# Tuning a nanobody against a HicB antitoxin

The target, a HicB-family antitoxin from Selenomonas: MAHLPDHYTYPAILQKIGDHYGVYFPDLPGCIATGAAADEAFAAAKEGLALHLWGMEQDGDTIPKPSAVDTLQMKQGDVLCLLDANMFSMRAEMNHRPVKKTLTIPWYLNELAEKHRLNFSQILQSALRDRLSV

The starting nanobody: QVQLQESGGGLVQAGGSLRLSCAASGSISSIKNTGWYRQAPGKEREQVAGIFRDGITYYADSVKGRFTISRDNDTVYLQMNSLKPEDTAVYYCAASKLSVLGHRRFMDYWGQGTQVTVSS

Modelled complex:
Amino acid sequence: MAHLPDHYTYPAILQKIGDHYGVYFPDLPGCIATGAAADEAFAAAKEGLALHLWGMEQDGDTIPKPSAVDTLQMKQGDVLCLLDANMFSMRAEMNHRPVKKTLTIPWYLNELAEKHRLNFSQILQSALRDRLSV
Amino acid sequence: QVQLQESGGGLVQAGGSLRLSCAASGSISSIKNTGWYRQAPGKEREQVAGIFRDGITYYADSVKGRFTISRDNDTVYLQMNSLKPEDTAVYYCAASKLSVLGHRRFMDYWGQGTQVTVSS
């Protein structure tokens, strides 16, 4: 099992674009966030960074090394920030995302289960964990 | 639920132009950005261009200056000029509820794709 880094840090550049703000990562083309206010744009950028890197990890993409901040070219009014991604937390979150499943069961089981106020989702999850030994 | 339908693909000579359309229907008020992706045979699906609700746009370096993304209500367009054989691919429209344009895995909705073929 390959061990990927648990943390990444990349420079992010905030720009005002018309009435909105954009944040981009020079080393991660296409990873772009926006917001009506600077704090909204940075918050979206922090989330976007972790998601983008998780997607790259899942697809086996080459993850580029971050640029040194003193090598970046900046326009007047741009704001530079170093943003980090906690991949341990992101991977854990993604592994526990719920997924909807639509199923049918015999009418009599449904009536009995509802009469006893059973939690279908938790029973199904327990049964799956038992079957899969997890 | 959102449905995306691409149109406008086809066969064109190098140097020619095509205009792709992506019509969105359903619960579209939640969409924050729409993008175009493309996949050539044997290659990974790659980001081409994107547009946010607020009008901010992105272009891949390989298409910058030749392609223009725009939006009119619920339809997003990709104007493709000065087409090259390397632009040959299936083009996909994708949409996201996130205020981020990024890795293809986080596009919430995808169209079926439209073929663009550029002959030399």

The site combines a strand surface around target I32, A33 and T34, the adjoining P29–G30 loop, and a helical face running from A44 to D59, with D61 just beyond. Residues are numbered sequentially along each chain, without an antibody scheme.

Every structure and binding verdict here comes from computation, with no experiment behind it. Each mutant is compared with the working design, the best one so far.

## CDR3 and its neighbors on the strand and helix

What happens with F52Q and V100F together? Binder F52 rests on target I32 and T34, and binder V100 on target A44 and G48.

Result: Predicted binding is reduced. The mutant cannot be placed with confidence, so its contacts are unknown and neither change can be singled out.

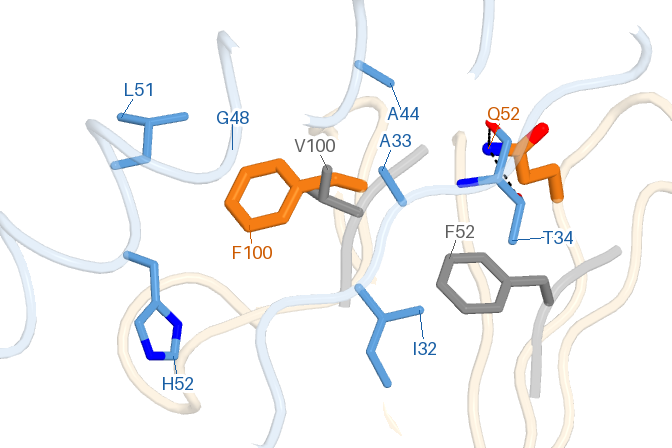
V100F and F52Q near target I32, T34, A44 and G48, with old side chains gray, new ones orange and target residues blue. Throughout, dashed lines are the polar contacts of just the one model drawn; the text goes by what most predictions agree on, which may be fewer bonds.

How does H103Y fare? Binder H103 lies against target H52, G55, M56 and D59, and hydrogen-bonds to H52, D59, D61 and the G55 backbone.

Result: The mutant is a poorer predicted binder. Tyrosine keeps the packing and the bonds to both aspartates but loses those to target H52 and G55. The smaller histidine ring probably fits this polar network better.

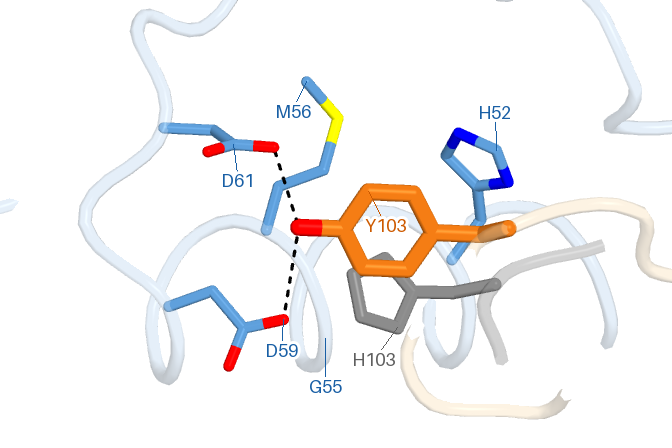
H103Y with target H52, G55, M56, D59 and D61.

What about L101M? Binder L101 makes a backbone-to-backbone hydrogen bond with target I32.

Result: Predicted binding is improved, and M101 joins the working design. The backbone bond persists, while binder F52 gains target A33 and binder V100 loses target A44. These shifts do not clearly explain the gain.

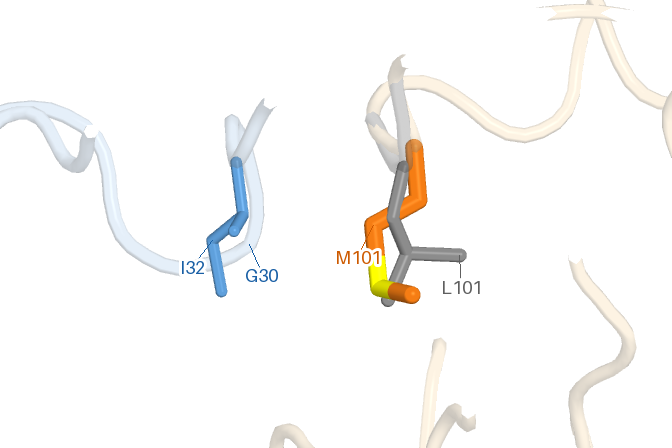
L101M beside target G30 and I32.

What do D54G and G102Y do together? Binder D54 touches target H20, and binder G102 shares a backbone hydrogen bond with target G30.

Result: The pair is predicted to diminish binding. Y102 keeps the bond and reaches target L51 and H52, while G54 all but leaves target H20. Either lost contact at 54 or added bulk at 102 could be responsible.

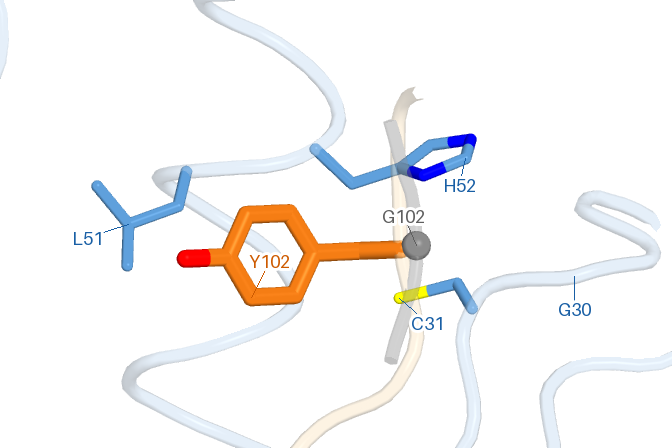
G102Y among target G30, C31, L51 and H52.

## CDR2 and CDR3 around the strand

What is the effect of Y58Q? Binder Y58 covers target P29, G30 and I32.

Result: We expect a weaker binder. Glutamine retains only target I32, suggesting that a broad ring is needed to cover the loop.

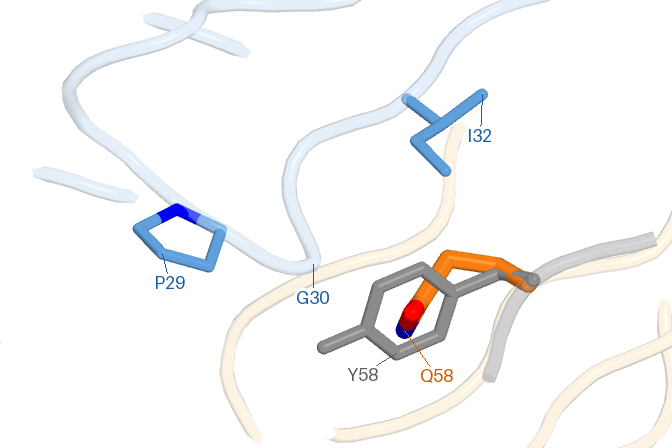
Y58Q against target P29, G30 and I32.

How do F52Y and I56M fare? Binder F52 sits on target I32, A33 and T34, and binder I56 on target I17 and T34.

Result: Predicted binding is greatly reduced. Y52 hydrogen-bonds to the target I32 backbone but loses A33, while M56 adds target G22 and I32. The new contacts may come at the price of a poorer fit, though the two effects cannot be separated.

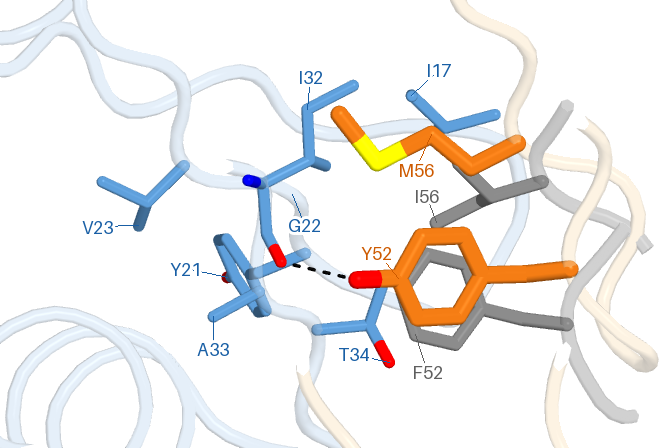
I56M and F52Y near target I17, G22, I32, A33 and T34.

What if I56L is paired with S99N? Binder I56 contacts target I17 and T34, and binder S99 pairs its backbone with that of T34.

Result: This combination is predicted to be advantageous, and both changes are kept. L56 holds I17 but releases T34, which now packs against binder N99 and D54. The backbone bond survives, and binder R105 gains target W54. Repacking around T34 may be what helps.

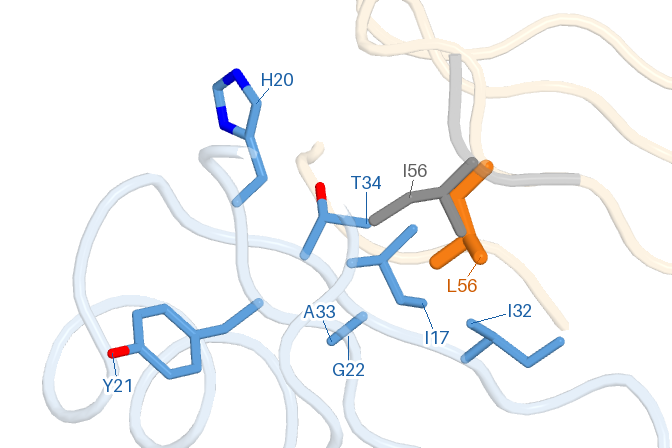
I56L near target I17, H20, I32 and T34.

What follows from Y58G with L98W? Binder Y58 spans target P29, G30 and I32, whereas binder L98 only grazes target E47 and L51.

Result: The mutant is a much poorer predicted binder. W98 settles onto E47 and L51, but G58 leaves the target loop uncovered. Losing the ring is a plausible cause, given Y58Q, although tryptophan may contribute.

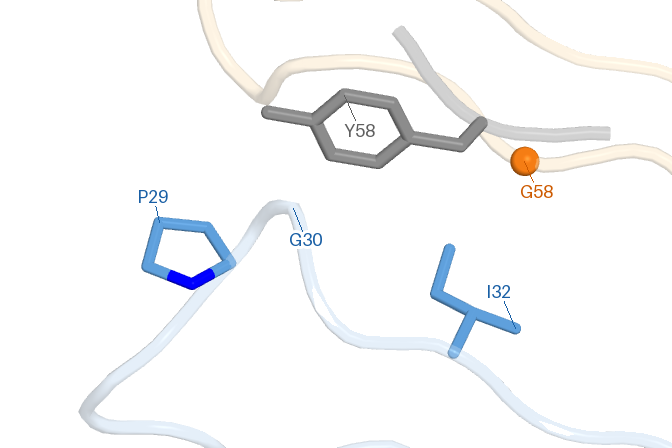
Y58G by target P29, G30 and I32.

How about D54N with V100L? Binder D54 touches target H20 and T34, and binder V100 touches target A33 and G48.

Result: Predicted binding is reduced. N54 keeps H20 and hydrogen-bonds to T34, while L100 extends to target E47 and L51. Binder Q47 loses its packing on target G30 and binder F106 on target H52, so the larger leucine may be nudging the interface out of place.

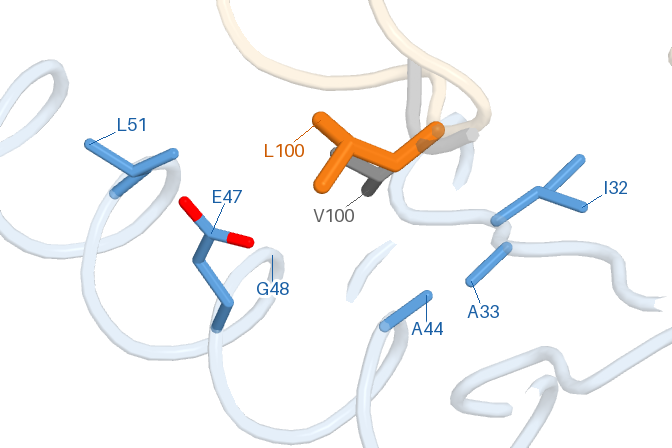
V100L among target A33, A44, E47, G48 and L51.

## CDR1 and the neighboring CDR2

Does N33A matter? Binder N33, in CDR1, has no lasting contact with the target.

Result: The change is predicted to boost binding and is carried forward. Alanine makes no steady contact either, so the effect is presumably indirect. Binder Y58 gains a hydrogen bond to the target G30 backbone and binder V100 regains target A44, while hydrogen bonds from binder G102 to target G30 and binder H103 to target D59 disappear.

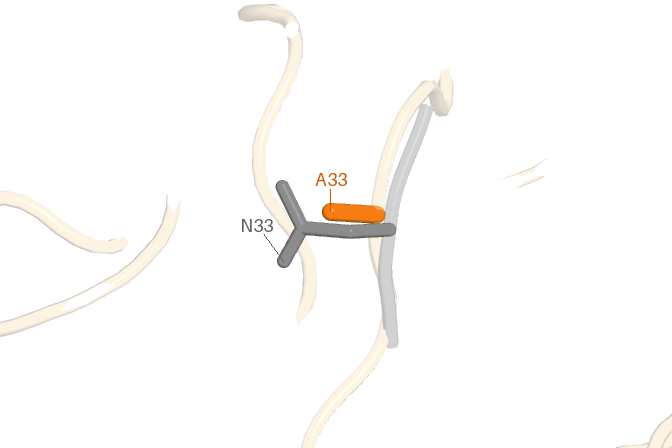
N33A, with no target residue close enough to draw.

What does F52I do? The binder's F52 ring lies across target I32, A33 and T34.

Result: This change is predicted to be severely damaging. Isoleucine touches the same residues, but binder Q47 and Y58 lose their hydrogen bonds to target G30, and binder D54 swaps its bond to target T34 for one to H20. The flat ring probably positions its neighbors in a way a branched chain cannot.

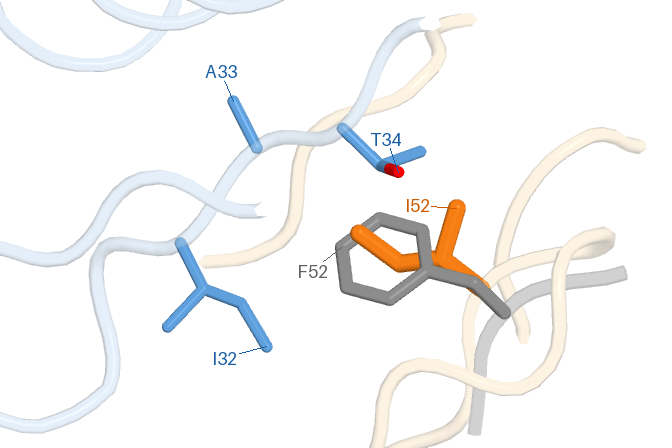
F52I over target I32, A33 and T34.

## CDR3 between the helix and the strand

How does L98Q fare? Binder L98 just brushes target E47 and L51.

Result: The mutant is expected to be a weaker binder. Glutamine is equally peripheral, and binder R105 gains target W54, so the contacts offer no clear explanation.

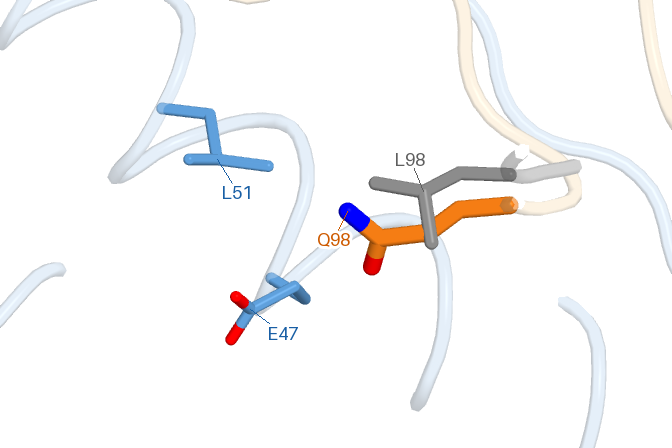
L98Q near target E47 and L51.

What about G102L? Binder G102 makes only faint contact with target G30, C31 and H52.

Result: Predicted binding is sharply reduced. Leucine presses on target G48 and L51, while binder V100 loses target G48 and binder F52 loses target A33. As may also be true of tyrosine here, the bulk seems to displace neighbors.

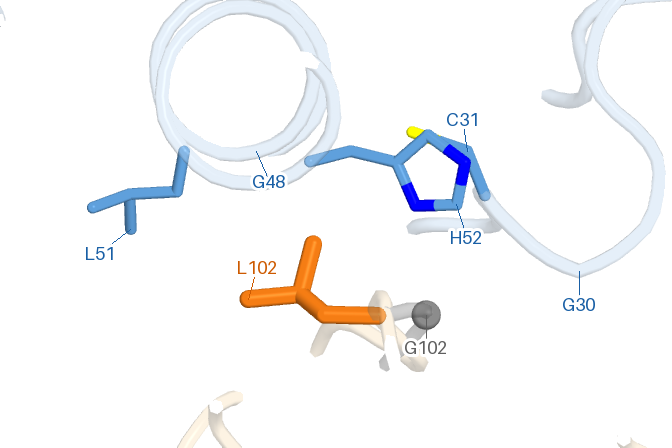
G102L among target G30, C31, G48, L51 and H52.

What happens when F52I comes with N99D? Binder F52 covers target I32, A33 and T34, and binder N99 bonds to the T34 backbone.

Result: We expect a far weaker binder. D99 keeps the backbone bond, but binder D54 and Y58 lose their hydrogen bonds to target T34 and G30. F52I alone already carries a large predicted penalty, so this says little about aspartate at 99.

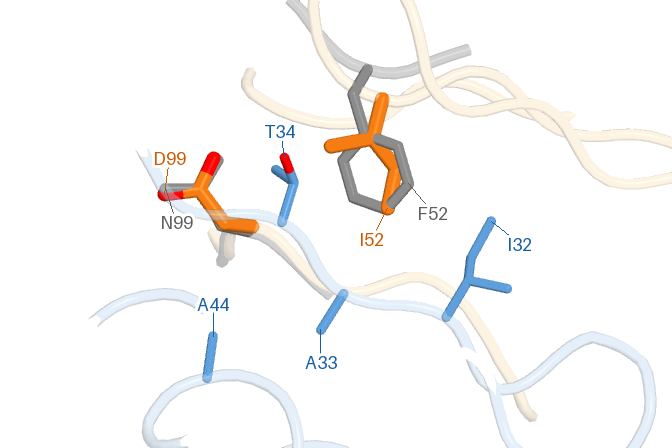
F52I and N99D with target I32, A33, T34 and A44.

What do V100A and R104H do together? Binder V100 meets target A33, A44 and G48, and binder R104 forms salt bridges with target D59 and D61.

Result: The mutant is a better predicted binder and becomes the working design. A100 touches only A33, and H104 replaces the salt bridges with a hydrogen bond to D59. Binder H103 regains its bond to D59 and binder L98 reaches target E47, although binder E44 approaches the like-charged target D61. Smaller side chains may let CDR3 settle better, but neither change is tested alone.

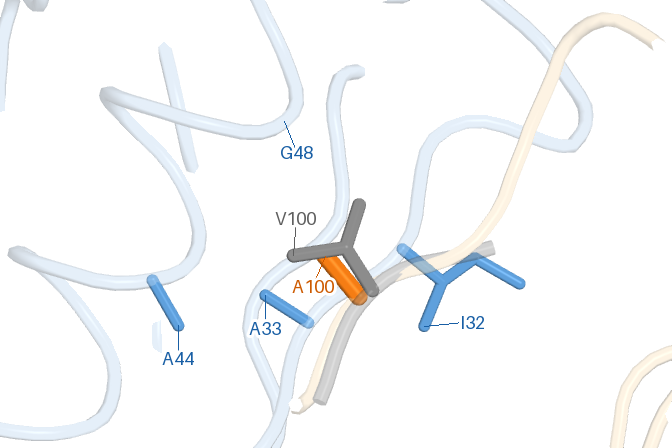
V100A near target I32, A33, A44 and G48.

How does D54N fare with F106Y? Binder D54 contacts target H20 and T34, hydrogen-bonding to the latter, and binder F106 rests on target G48, L51 and H52.

Result: Predicted binding is essentially unchanged, and the working design stays as it is. N54 preserves the H20 contact and the T34 bond, while Y106 keeps L51 and H52, as might be expected of such similar shapes.

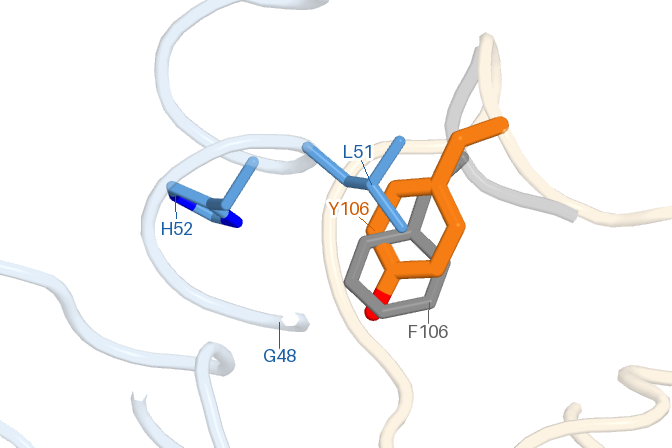
F106Y beside target G48, L51 and H52.

Does S96N make a difference? Binder S96 has no persistent target contact.

Result: The change is predicted to be tolerated, with no clear gain, and is not kept. Asparagine also stays off the target, which probably explains the neutral outcome.

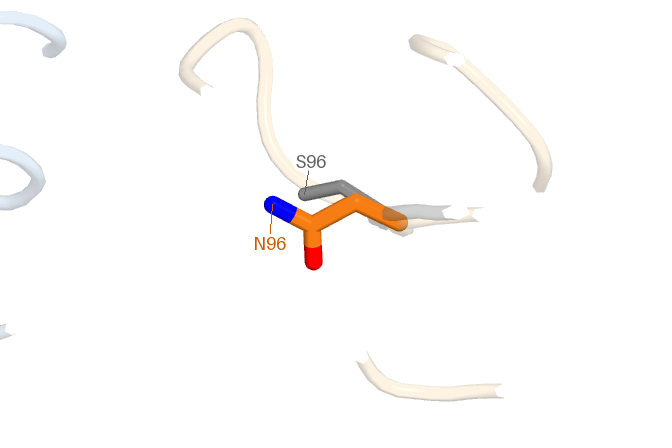
S96N, with no target residue near enough to show.

## What this target wants

The best design carries N33A, I56L, S99N, V100A, L101M and R104H. It is a much better predicted binder than the start, with a confidently modelled interface.

Its sequence: QVQLQESGGGLVQAGGSLRLSCAASGSISSIKATGWYRQAPGKEREQVAGIFRDGLTYYADSVKGRFTISRDNDTVYLQMNSLKPEDTAVYYCAASKLNAMGHHRFMDYWGQGTQVTVSS

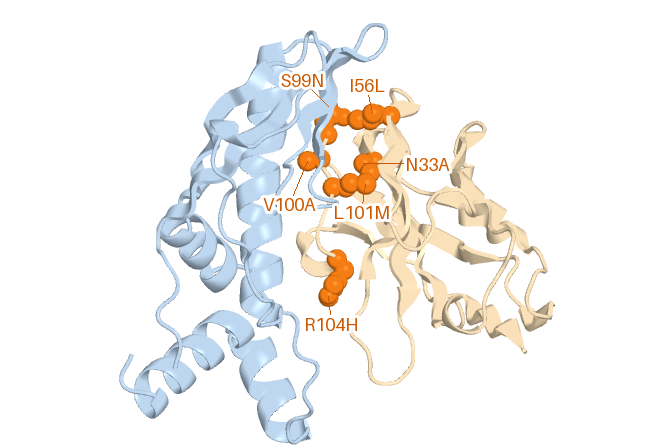
The whole final complex, with the target pale blue, the binder pale orange and side chains that differ from the start as orange spheres.

On the strand side, the predictions favor phenylalanine at binder 52 over target I32, A33 and T34, and tyrosine at binder 58 by target G30. Binder 99 and 101 anchor CDR3 through backbone bonds to target T34 and I32. Methionine is preferred to leucine at 101, and N99 with L56 is favored as a pair. Away from the contact surface, alanine is preferred at binder 33.

Along the helix, they favor histidine at binder 103 for its hydrogen-bond network, glycine at 102, leucine at 98, and A100 together with H104. Binder R105 retains a salt bridge to target D59, though it is never varied, and an aromatic ring at 106 covers target L51 and H52.

The predictions argue against removing the rings at binder 52 or 58, or adding bulk at 102 and probably 100. Extra contacts alone are a poor guide, since several mutants gain them and are still expected to bind more weakly.